# Shaping a nanobody against a bacterial esterase

A histidine, preceded in its loop by an aspartate, a glutamate and a valine, marks the site considered here on a lysophospholipase L1-like esterase from Eubacteriales.

The target sequence was: MKIVAMGDSLTEGYPYTRKESWVTYLEQELGCEMLNKGINGNLTRDMARRFKRDVLAFNPTHATILGGTNDAYAGYPLESVSSNLLEMVTMCQERGIIPILGMPIPILVPEEEALLSQYRNWVNDFAQSNGLIKLDFYTPFQKRVEADGGLGLYADEVHPNITGYQFMGEIASQELKAFLK

The starting nanobody was: QVQLVESGGGSVQAGGSLRLSCAASGQTGEIYRMGWFRQAPGKEREGVAALYWKTGKTYYADSVKGRFTVSLDNAKNTVYLQMNSLKPEDTALYYCAAHLSREYKKERPYFADYWGQGTQVTVSA

Structure prediction before any mutation:
Amino acid sequence: MKIVAMGDSLTEGYPYTRKESWVTYLEQELGCEMLNKGINGNLTRDMARRFKRDVLAFNPTHATILGGTNDAYAGYPLESVSSNLLEMVTMCQERGIIPILGMPIPILVPEEEALLSQYRNWVNDFAQSNGLIKLDFYTPFQKRVEADGGLGLYADEVHPNITGYQFMGEIASQELKAFLK
Amino acid sequence: QVQLVESGGGSVQAGGSLRLSCAASGQTGEIYRMGWFRQAPGKEREGVAALYWKTGKTYYADSVKGRFTVSLDNAKNTVYLQMNSLKPEDTALYYCAAHLSREYKKERPYFADYWGQGTQVTVSA
Repeated sequence: MKIVAMGDSLTEGYPYTRKESWVTYLEQELGCEMLNKGINGNLTRDMARRFKRDVLAFNPTHATILGGTNDAYAGYPLESVSSNLLEMVTMCQERGIIPILGMPIPILVPEEEALLSQYRNWVNDFAQSNGLIKLDFYTPFQKRVEADGGLGLYADEVHPNITGYQFMGEIASQELKAFLK
Repeated sequence: QVQLVESGGGSVQAGGSLRLSCAASGQTGEIYRMGWFRQAPGKEREGVAALYWKTGKTYYADSVKGRFTVSLDNAKNTVYLQMNSLKPEDTALYYCAAHLSREYKKERPYFADYWGQGTQVTVSA
């Protein structure tokens, strides 16, 4: 089993290195090869544009797709983001790669979070309607944000601290064990 | 652009109190959320308290809840951290950080926009 993790800074492990990313935690927990293809600052369109090079070329069994945080920051409409996500899912399906759709952690700034919530709702509904695997980082993180304003899990208003990345890794391990043998 | 200056640090015996200040200057009307963070030697920086500028809503880390209070003086553009019942474990360099309302600059990195230089708090047994 070989997994490519497509994403932005939240996959790359920013502000730390890839060693601190949830991808590294999940690789250790699953005991399978994972390739971290997160790039800081990527929009979903950037992810889609490099998907052949950074995902398909490695011929993985599964690909995680975690994006939209930078799109929300930049103010892109849902239709733009959902089109890019659909394109990546389609590329997976055409190659027999199982797509795993990520639901990002909260942004601690309400304007950007409101837009990200629209993207997240689309991901949830699309994955459910199409029998696709979801990776819900949002729900557990939102409970912590409601309790402590993100102080325990965030390094800034967007990015996890080290504990936050470990928590993402725990969430991913718990949610994906049933689907990834 | 915002500048943040912390003050009020110092040495105190366990059980004592200190009040930290974070004075903001520059484009302070853009401040959305203020946070207090601390870093002890050899440890990761951790969040201590946060305050939402417009709503006044506050949050506290479990380790300080009930002992620390964050507050805002809008007239002085200053956020305070009142620290009571101090413990040796509270010894750290304390920073304030400001998160600003965003202008749409699409290529701009998404971080806490501004940090102070820090003020040292030392709590002796």

All structures and all effects on binding were computational judgments, not measurements. Residues are numbered sequentially along each chain, without an antibody numbering scheme, and mutations always refer to the binder. The starting design had no reliably modelled position on the target.

## The CDR3 and CDR2 loops

The CDR3 mutations K106Y, Y110Q and F111V together lowered predicted affinity. They removed a positive charge and shifted aromatic bulk along the loop. Neither parent nor mutant docked convincingly, so no contacts could explain the decline.

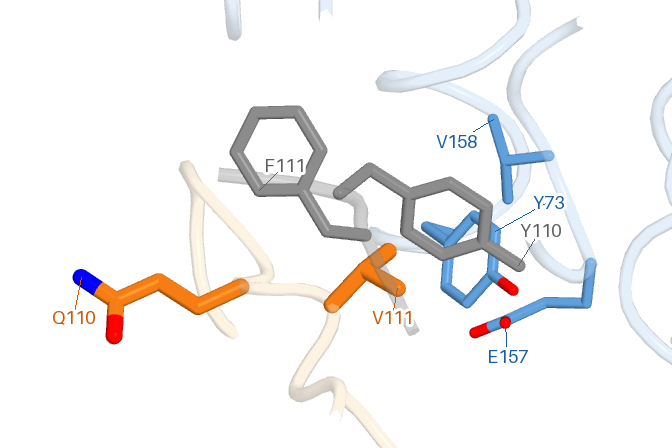
Y110Q and F111V near target Tyr73, Glu157 and Val158, with the old binder overlaid on the new pose (old side chains gray, new ones orange, target residues blue). Only one of the repeated predictions is pictured each time, with dashes for its possible hydrogen bonds; some don't hold up in repeat predictions, and the text doesn't count them.

Y52W in CDR2, combined with Y110A, was predicted to weaken binding. One ring grew and another disappeared, but the placement remained too uncertain to interpret. The starting design was kept.

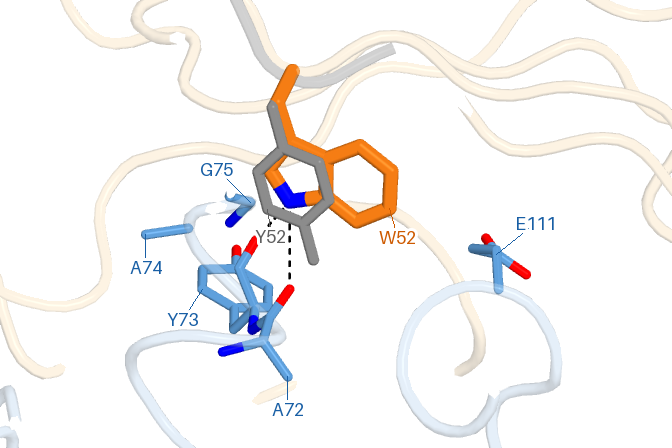
Y52W near target Tyr73, Ala74 and Glu111, with the old binder overlaid on the new pose.

When D113Q was applied to CDR3, predicted binding went up. A defined pose emerged, with the binder's Gln113 lying against the target's Asp156 and Glu157 and hydrogen bonding to the Glu157 backbone. A neutral amide probably suited this acidic loop better than an aspartate, which it would tend to repel. This mutant became the best design so far.

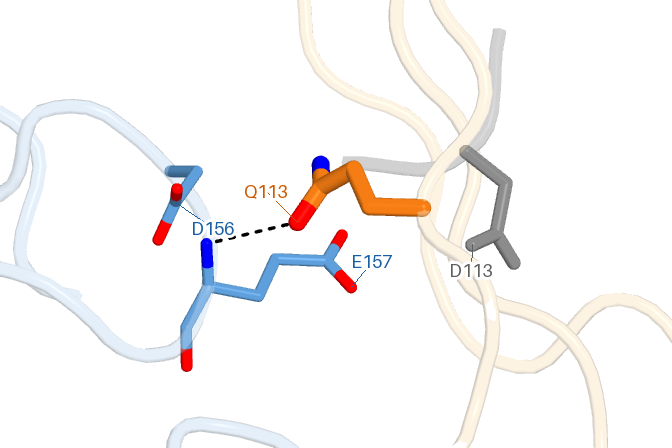
D113Q beside target Asp156 and Glu157.

## Around the target's Leu108 and Tyr73

Relative to the best design so far, R33P, Y52P and P109Y seemed to strongly disfavor complex formation in the model. In the parent, CDR1's Arg33 had touched the target's Leu108, formed a salt bridge with Glu157 and hydrogen bonded to the Gly149 backbone. The binder's Tyr52 had bonded to the Leu108 backbone, while Pro109 only grazed the region around target Tyr73. Prolines could supply none of those polar bonds and may have distorted the loops. The mutant had no dependable pose.

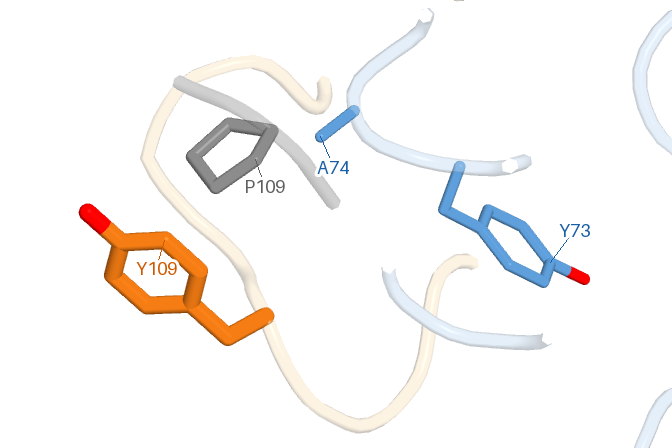
P109Y near target Tyr73 and Ala74, with the mutant overlaid on the earlier pose.

The exchange Y110F and F111Y lowered predicted affinity. The binder's Tyr110 had only brushed the target's Tyr73, whereas Phe111 had rested against Tyr73 and Glu112. Merely moving a hydroxyl between neighboring rings left the pose uncertain, for reasons the contacts did not reveal.

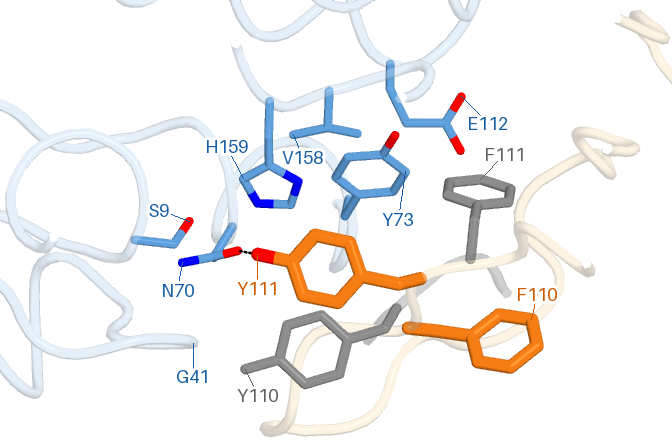
Y110F and F111Y among target Asn70, Tyr73, Glu112 and His159.

Y32H in CDR1, with A50P in CDR2, was predicted to weaken binding greatly. The binder's Tyr32 had leaned on the target's Val109 and hydrogen bonded to Glu111, and Ala50 had sat at the edge of Leu151. No reliable pose remained. Proline may have strained the backbone at position 50, though its effect could not be separated from the histidine's.

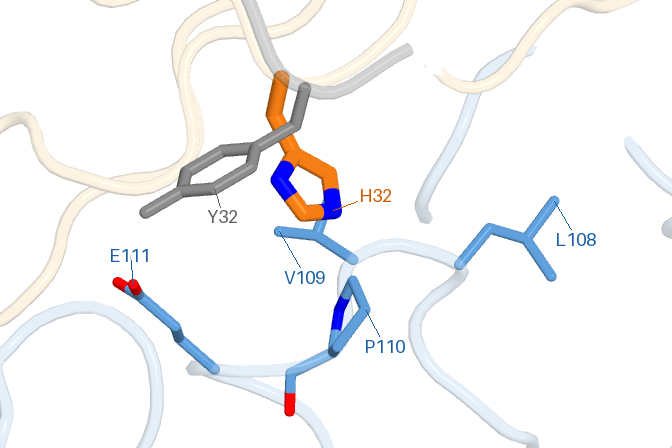
Y32H near target Val109, Pro110 and Glu111, with the mutant overlaid on the earlier pose.

When H99F and P109Y were applied to CDR3, predicted binding stayed about flat. The binder's His99 had hydrogen bonded to the target's Tyr73 and touched Val109 and Glu157. Phe99 instead lay against Asp156 and Glu157, while Tyr109 packed on Tyr73 and the binder's Phe111 reached target His159. Meanwhile, the binder's Arg33 left Leu108 and Gln113 lost its backbone bond. Gains and losses apparently balanced, and the pair was not retained.

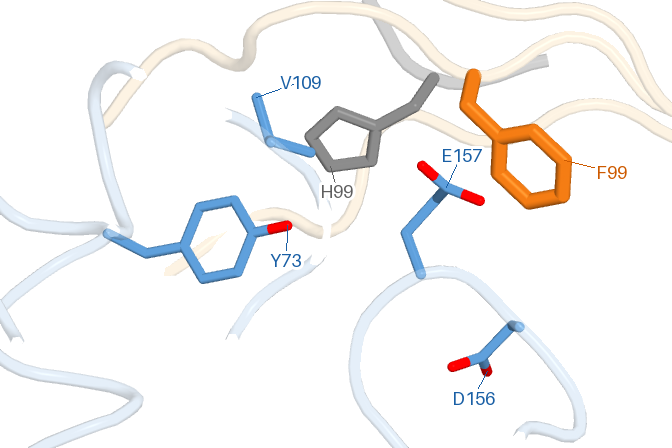
H99F among target Tyr73, Val109, Asp156 and Glu157.

## The target's Asp148, Gly149 and Glu157

Relative to the best design so far, Y59V in CDR2 appeared to strongly disfavor the modelled complex. The binder's Tyr59 had lain against the target's Asp148 and Gly149, and with valine there was no convincing pose. Glycine leaves the backbone exposed, offering a surface that a flat ring can cover but a short, branched side chain probably cannot.

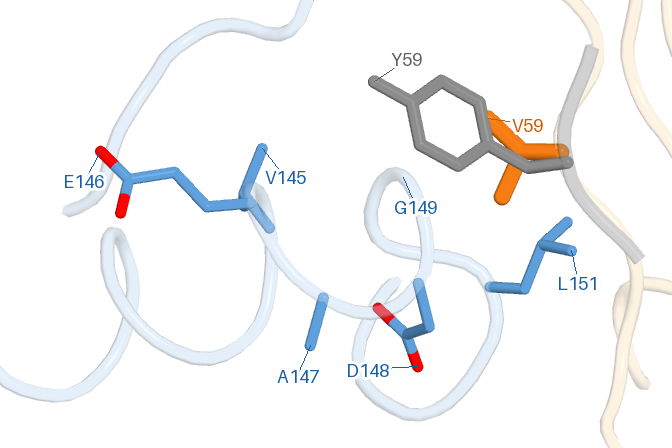
Y59V near target Asp148, Gly149 and Leu151, with the mutant overlaid on the earlier pose.

R33W, Y52F and F111H together sharply lowered predicted affinity. Tryptophan lacked the charge that paired the binder's Arg33 with target Glu157, and phenylalanine lacked the hydroxyl for bonding to the target's Leu108 backbone. Histidine also replaced the ring that had met target Tyr73 and Glu112. Any of these could have cost the mutant its defined pose.

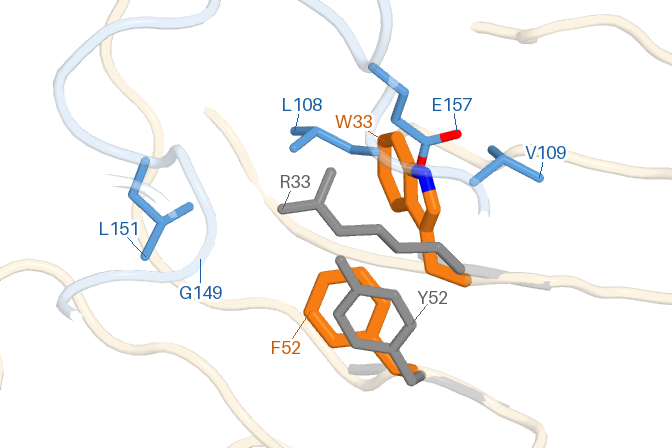
R33W and Y52F near target Leu108, Gly149 and Glu157, with the mutant overlaid on the earlier pose.

Y110W had essentially no predicted effect on binding and was not kept. The binder's tyrosine had only skimmed the target's Tyr73, and tryptophan found no consistent partner. The binder's Arg33 also lost its packing and salt bridge with target Glu157, suggesting that this charge pair was dispensable.

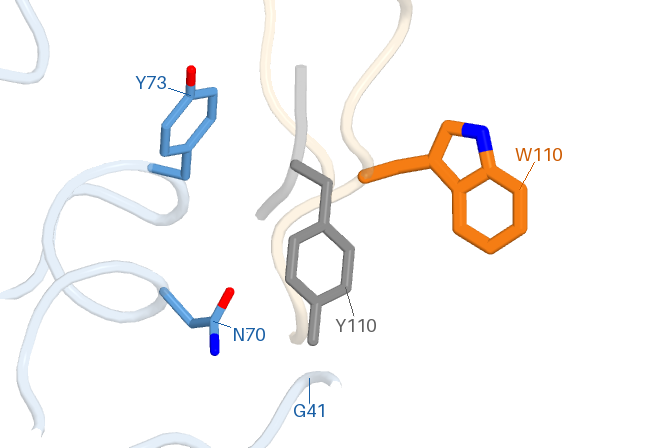
Y110W near target Gly41, Asn70 and Tyr73.

When R33K and F111Y were applied, predicted binding went down. The binder's Lys33 preserved the salt bridge to target Glu157, but lost arginine's packing and its bond to the Gly149 backbone. Tyr111 met the target's Glu157 instead of Tyr73 and Glu112. Arginine's broad guanidinium group may have offered more than charge, although either mutation could have been responsible.

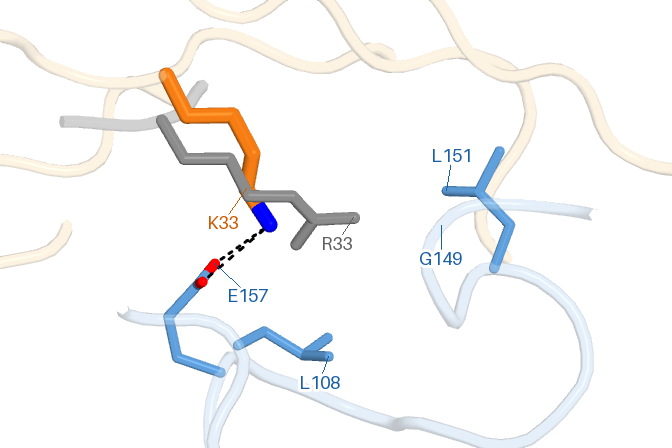
R33K among target Leu108, Gly149, Leu151 and Glu157.

Relative to the best design so far, Y52N seemed to strongly disfavor complex formation in the prediction, leaving no trustworthy pose. Asparagine can donate a hydrogen bond, but it was probably too short to reach the target's Leu108 backbone, and it lacked the ring. The earlier mutants carrying tryptophan, proline or phenylalanine here also fitted a preference for tyrosine.

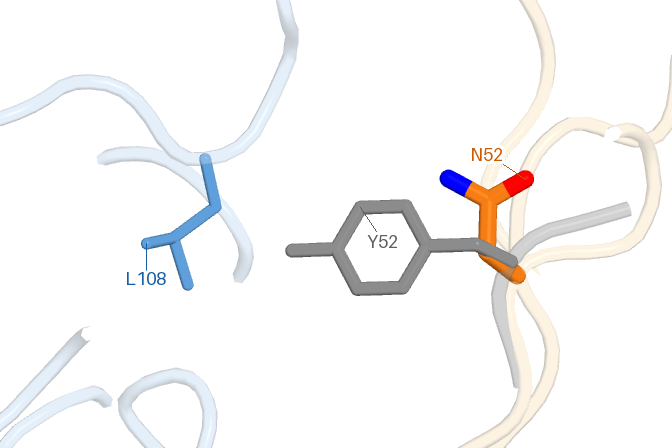
Y52N beside target Leu108.

Y59L, with R108M in CDR3, was predicted to weaken binding greatly, and the pose again became uncertain. The binder's Arg108 had made only glancing contact with target Tyr73. Given the valine result, the likelier cause was removal of the ring from the target's Asp148 and Gly149, for which leucine's greasy bulk seemed no substitute.

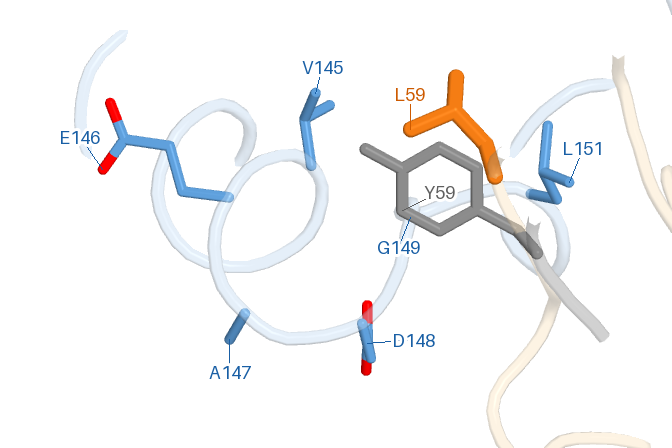
Y59L near target Ala147, Asp148 and Gly149.

## CDR3 and the target's His159 loop

When H99S and F111G were applied, predicted binding went up. The binder's Ser99 gave up histidine's contacts with target Tyr73 and Val109 and hydrogen bonded to Glu157. Gly111, with no ring to rest on Tyr73 and Glu112, lay lightly along Tyr73 and the target loop from Asp156 to His159. The binder's Tyr59 gained contact with target Ala147, although Arg33 parted from Glu157 and Tyr52 lost its backbone bond. The smaller residues may have let CDR3 settle closer. Both were carried forward in the new best design so far.

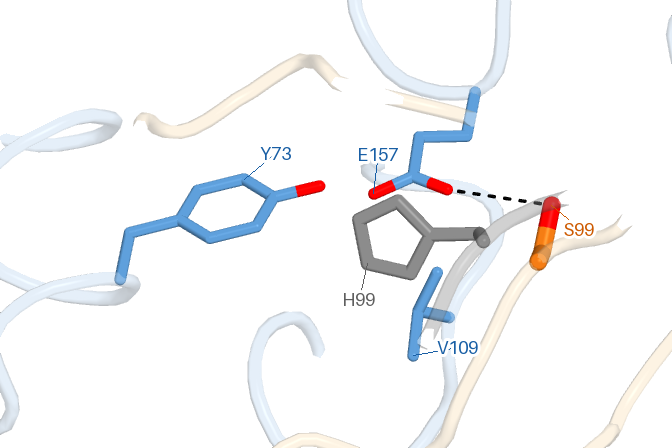
H99S among target Tyr73, Val109 and Glu157.

K106G alone lowered predicted affinity and was set aside. Neither lysine nor glycine at this CDR3 position touched the target consistently, so the contacts gave no explanation.

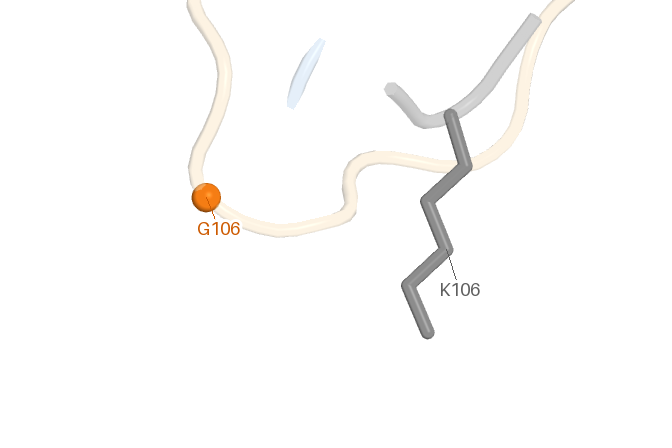
K106G, with the old binder overlaid on the new pose and no target residue close enough to draw.

Y32A, K106G and Y110A together were predicted to improve binding greatly. The binder's Tyr32 had packed on the target's Val109 and Pro110, which Ala32 only brushed. Tyr110 had by now come to rest on target Asn70, Tyr73 and His159, whereas Ala110 fitted against Tyr73 and Val158. Gly106 still had no steady partner. The binder's Tyr52 regained its bond to the target's Leu108 backbone and met Pro110, while Ser99 added packing against Glu157.

Removing bulk may have allowed a closer fit. However, K106G alone and Y110A with Y52W had both fared worse in earlier designs, so the credit belonged to the combination in this setting. It became the best design so far.

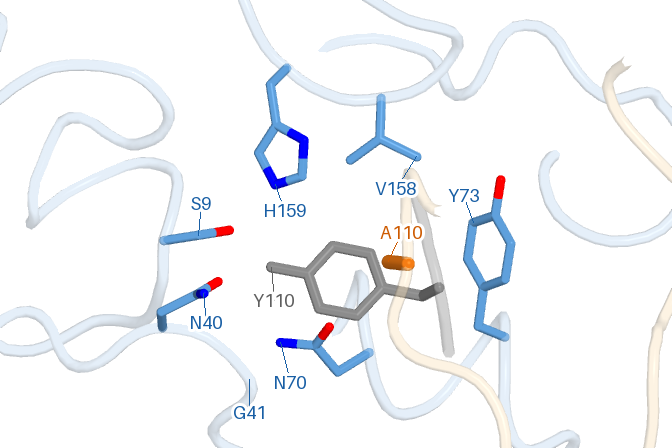
Y110A among target Asn70, Tyr73, Val158 and His159.

When A50V and G111Y were applied, predicted binding fell steeply. The binder's Val50 pressed on the target's Leu151, which alanine had only grazed. Tyr111 traded glycine's light contact along the loop for packing on target His159 and a hydrogen bond to Asn40. Elsewhere, the binder's Ser101 bonded to target Glu111, Arg108 paired with Asp46 and Pro109 met Tyr73, but Ala110 lost both Tyr73 and Val158. Despite the new contacts, the added bulk probably displaced CDR3. Neither mutation was kept.

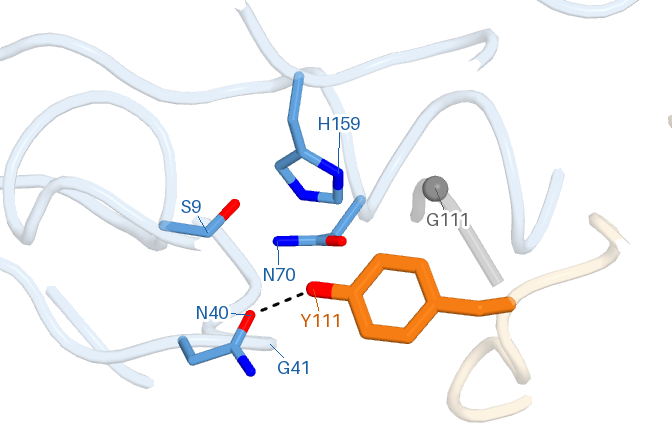
G111Y near target Asn40, Asn70 and His159, with the old binder overlaid on the new pose.

## What the target favors

The best design overall carried Y32A, H99S, K106G, Y110A, F111G and D113Q. It had a confidently modelled interface and was predicted to bind far better than the starting nanobody.

Its sequence was: QVQLVESGGGSVQAGGSLRLSCAASGQTGEIARMGWFRQAPGKEREGVAALYWKTGKTYYADSVKGRFTVSLDNAKNTVYLQMNSLKPEDTALYYCAASLSREYKGERPAGAQYWGQGTQVTVSA

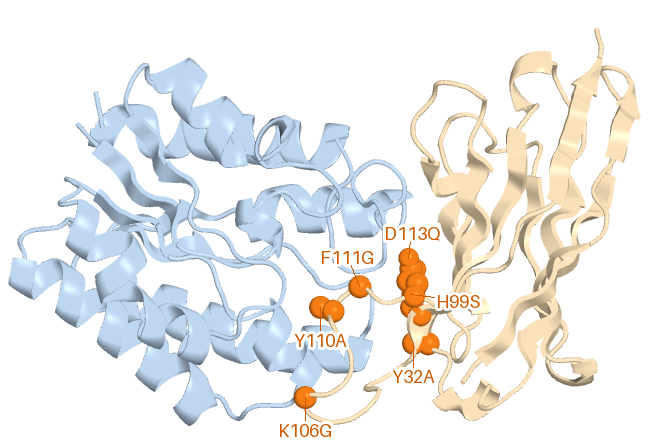
The final complex, with the target pale blue, the binder pale orange and side chains that differ from the start as orange spheres.

The predictions favored neutral, polar groups beside the target's acidic loop: Gln113 against Asp156 and Glu157, and Ser99 hydrogen bonding to Glu157. They favored tyrosine at binder position 52, reaching the target's Leu108 backbone and Pro110, and at position 59, covering Asp148 and Gly149. The binder's Arg33 stayed in place, packing on target Leu108 and bonding to the Gly149 backbone without its former salt bridge.

Two binder residues that were never varied also carried the modelled interface. Arg102 lay against the target's Glu111 and Glu112, forming a salt bridge with the former, and framework Glu44 hydrogen bonded to Tyr16 and the Ile162 backbone.

In combination, the predictions favored small side chains at binder positions 32, 110 and 111, with Ala110 against the target's Tyr73 and Val158. They argued against an acid at 113, against replacing Tyr52 or Tyr59 and, less directly, against altering Arg33 or Ala50 or restoring a ring at 111.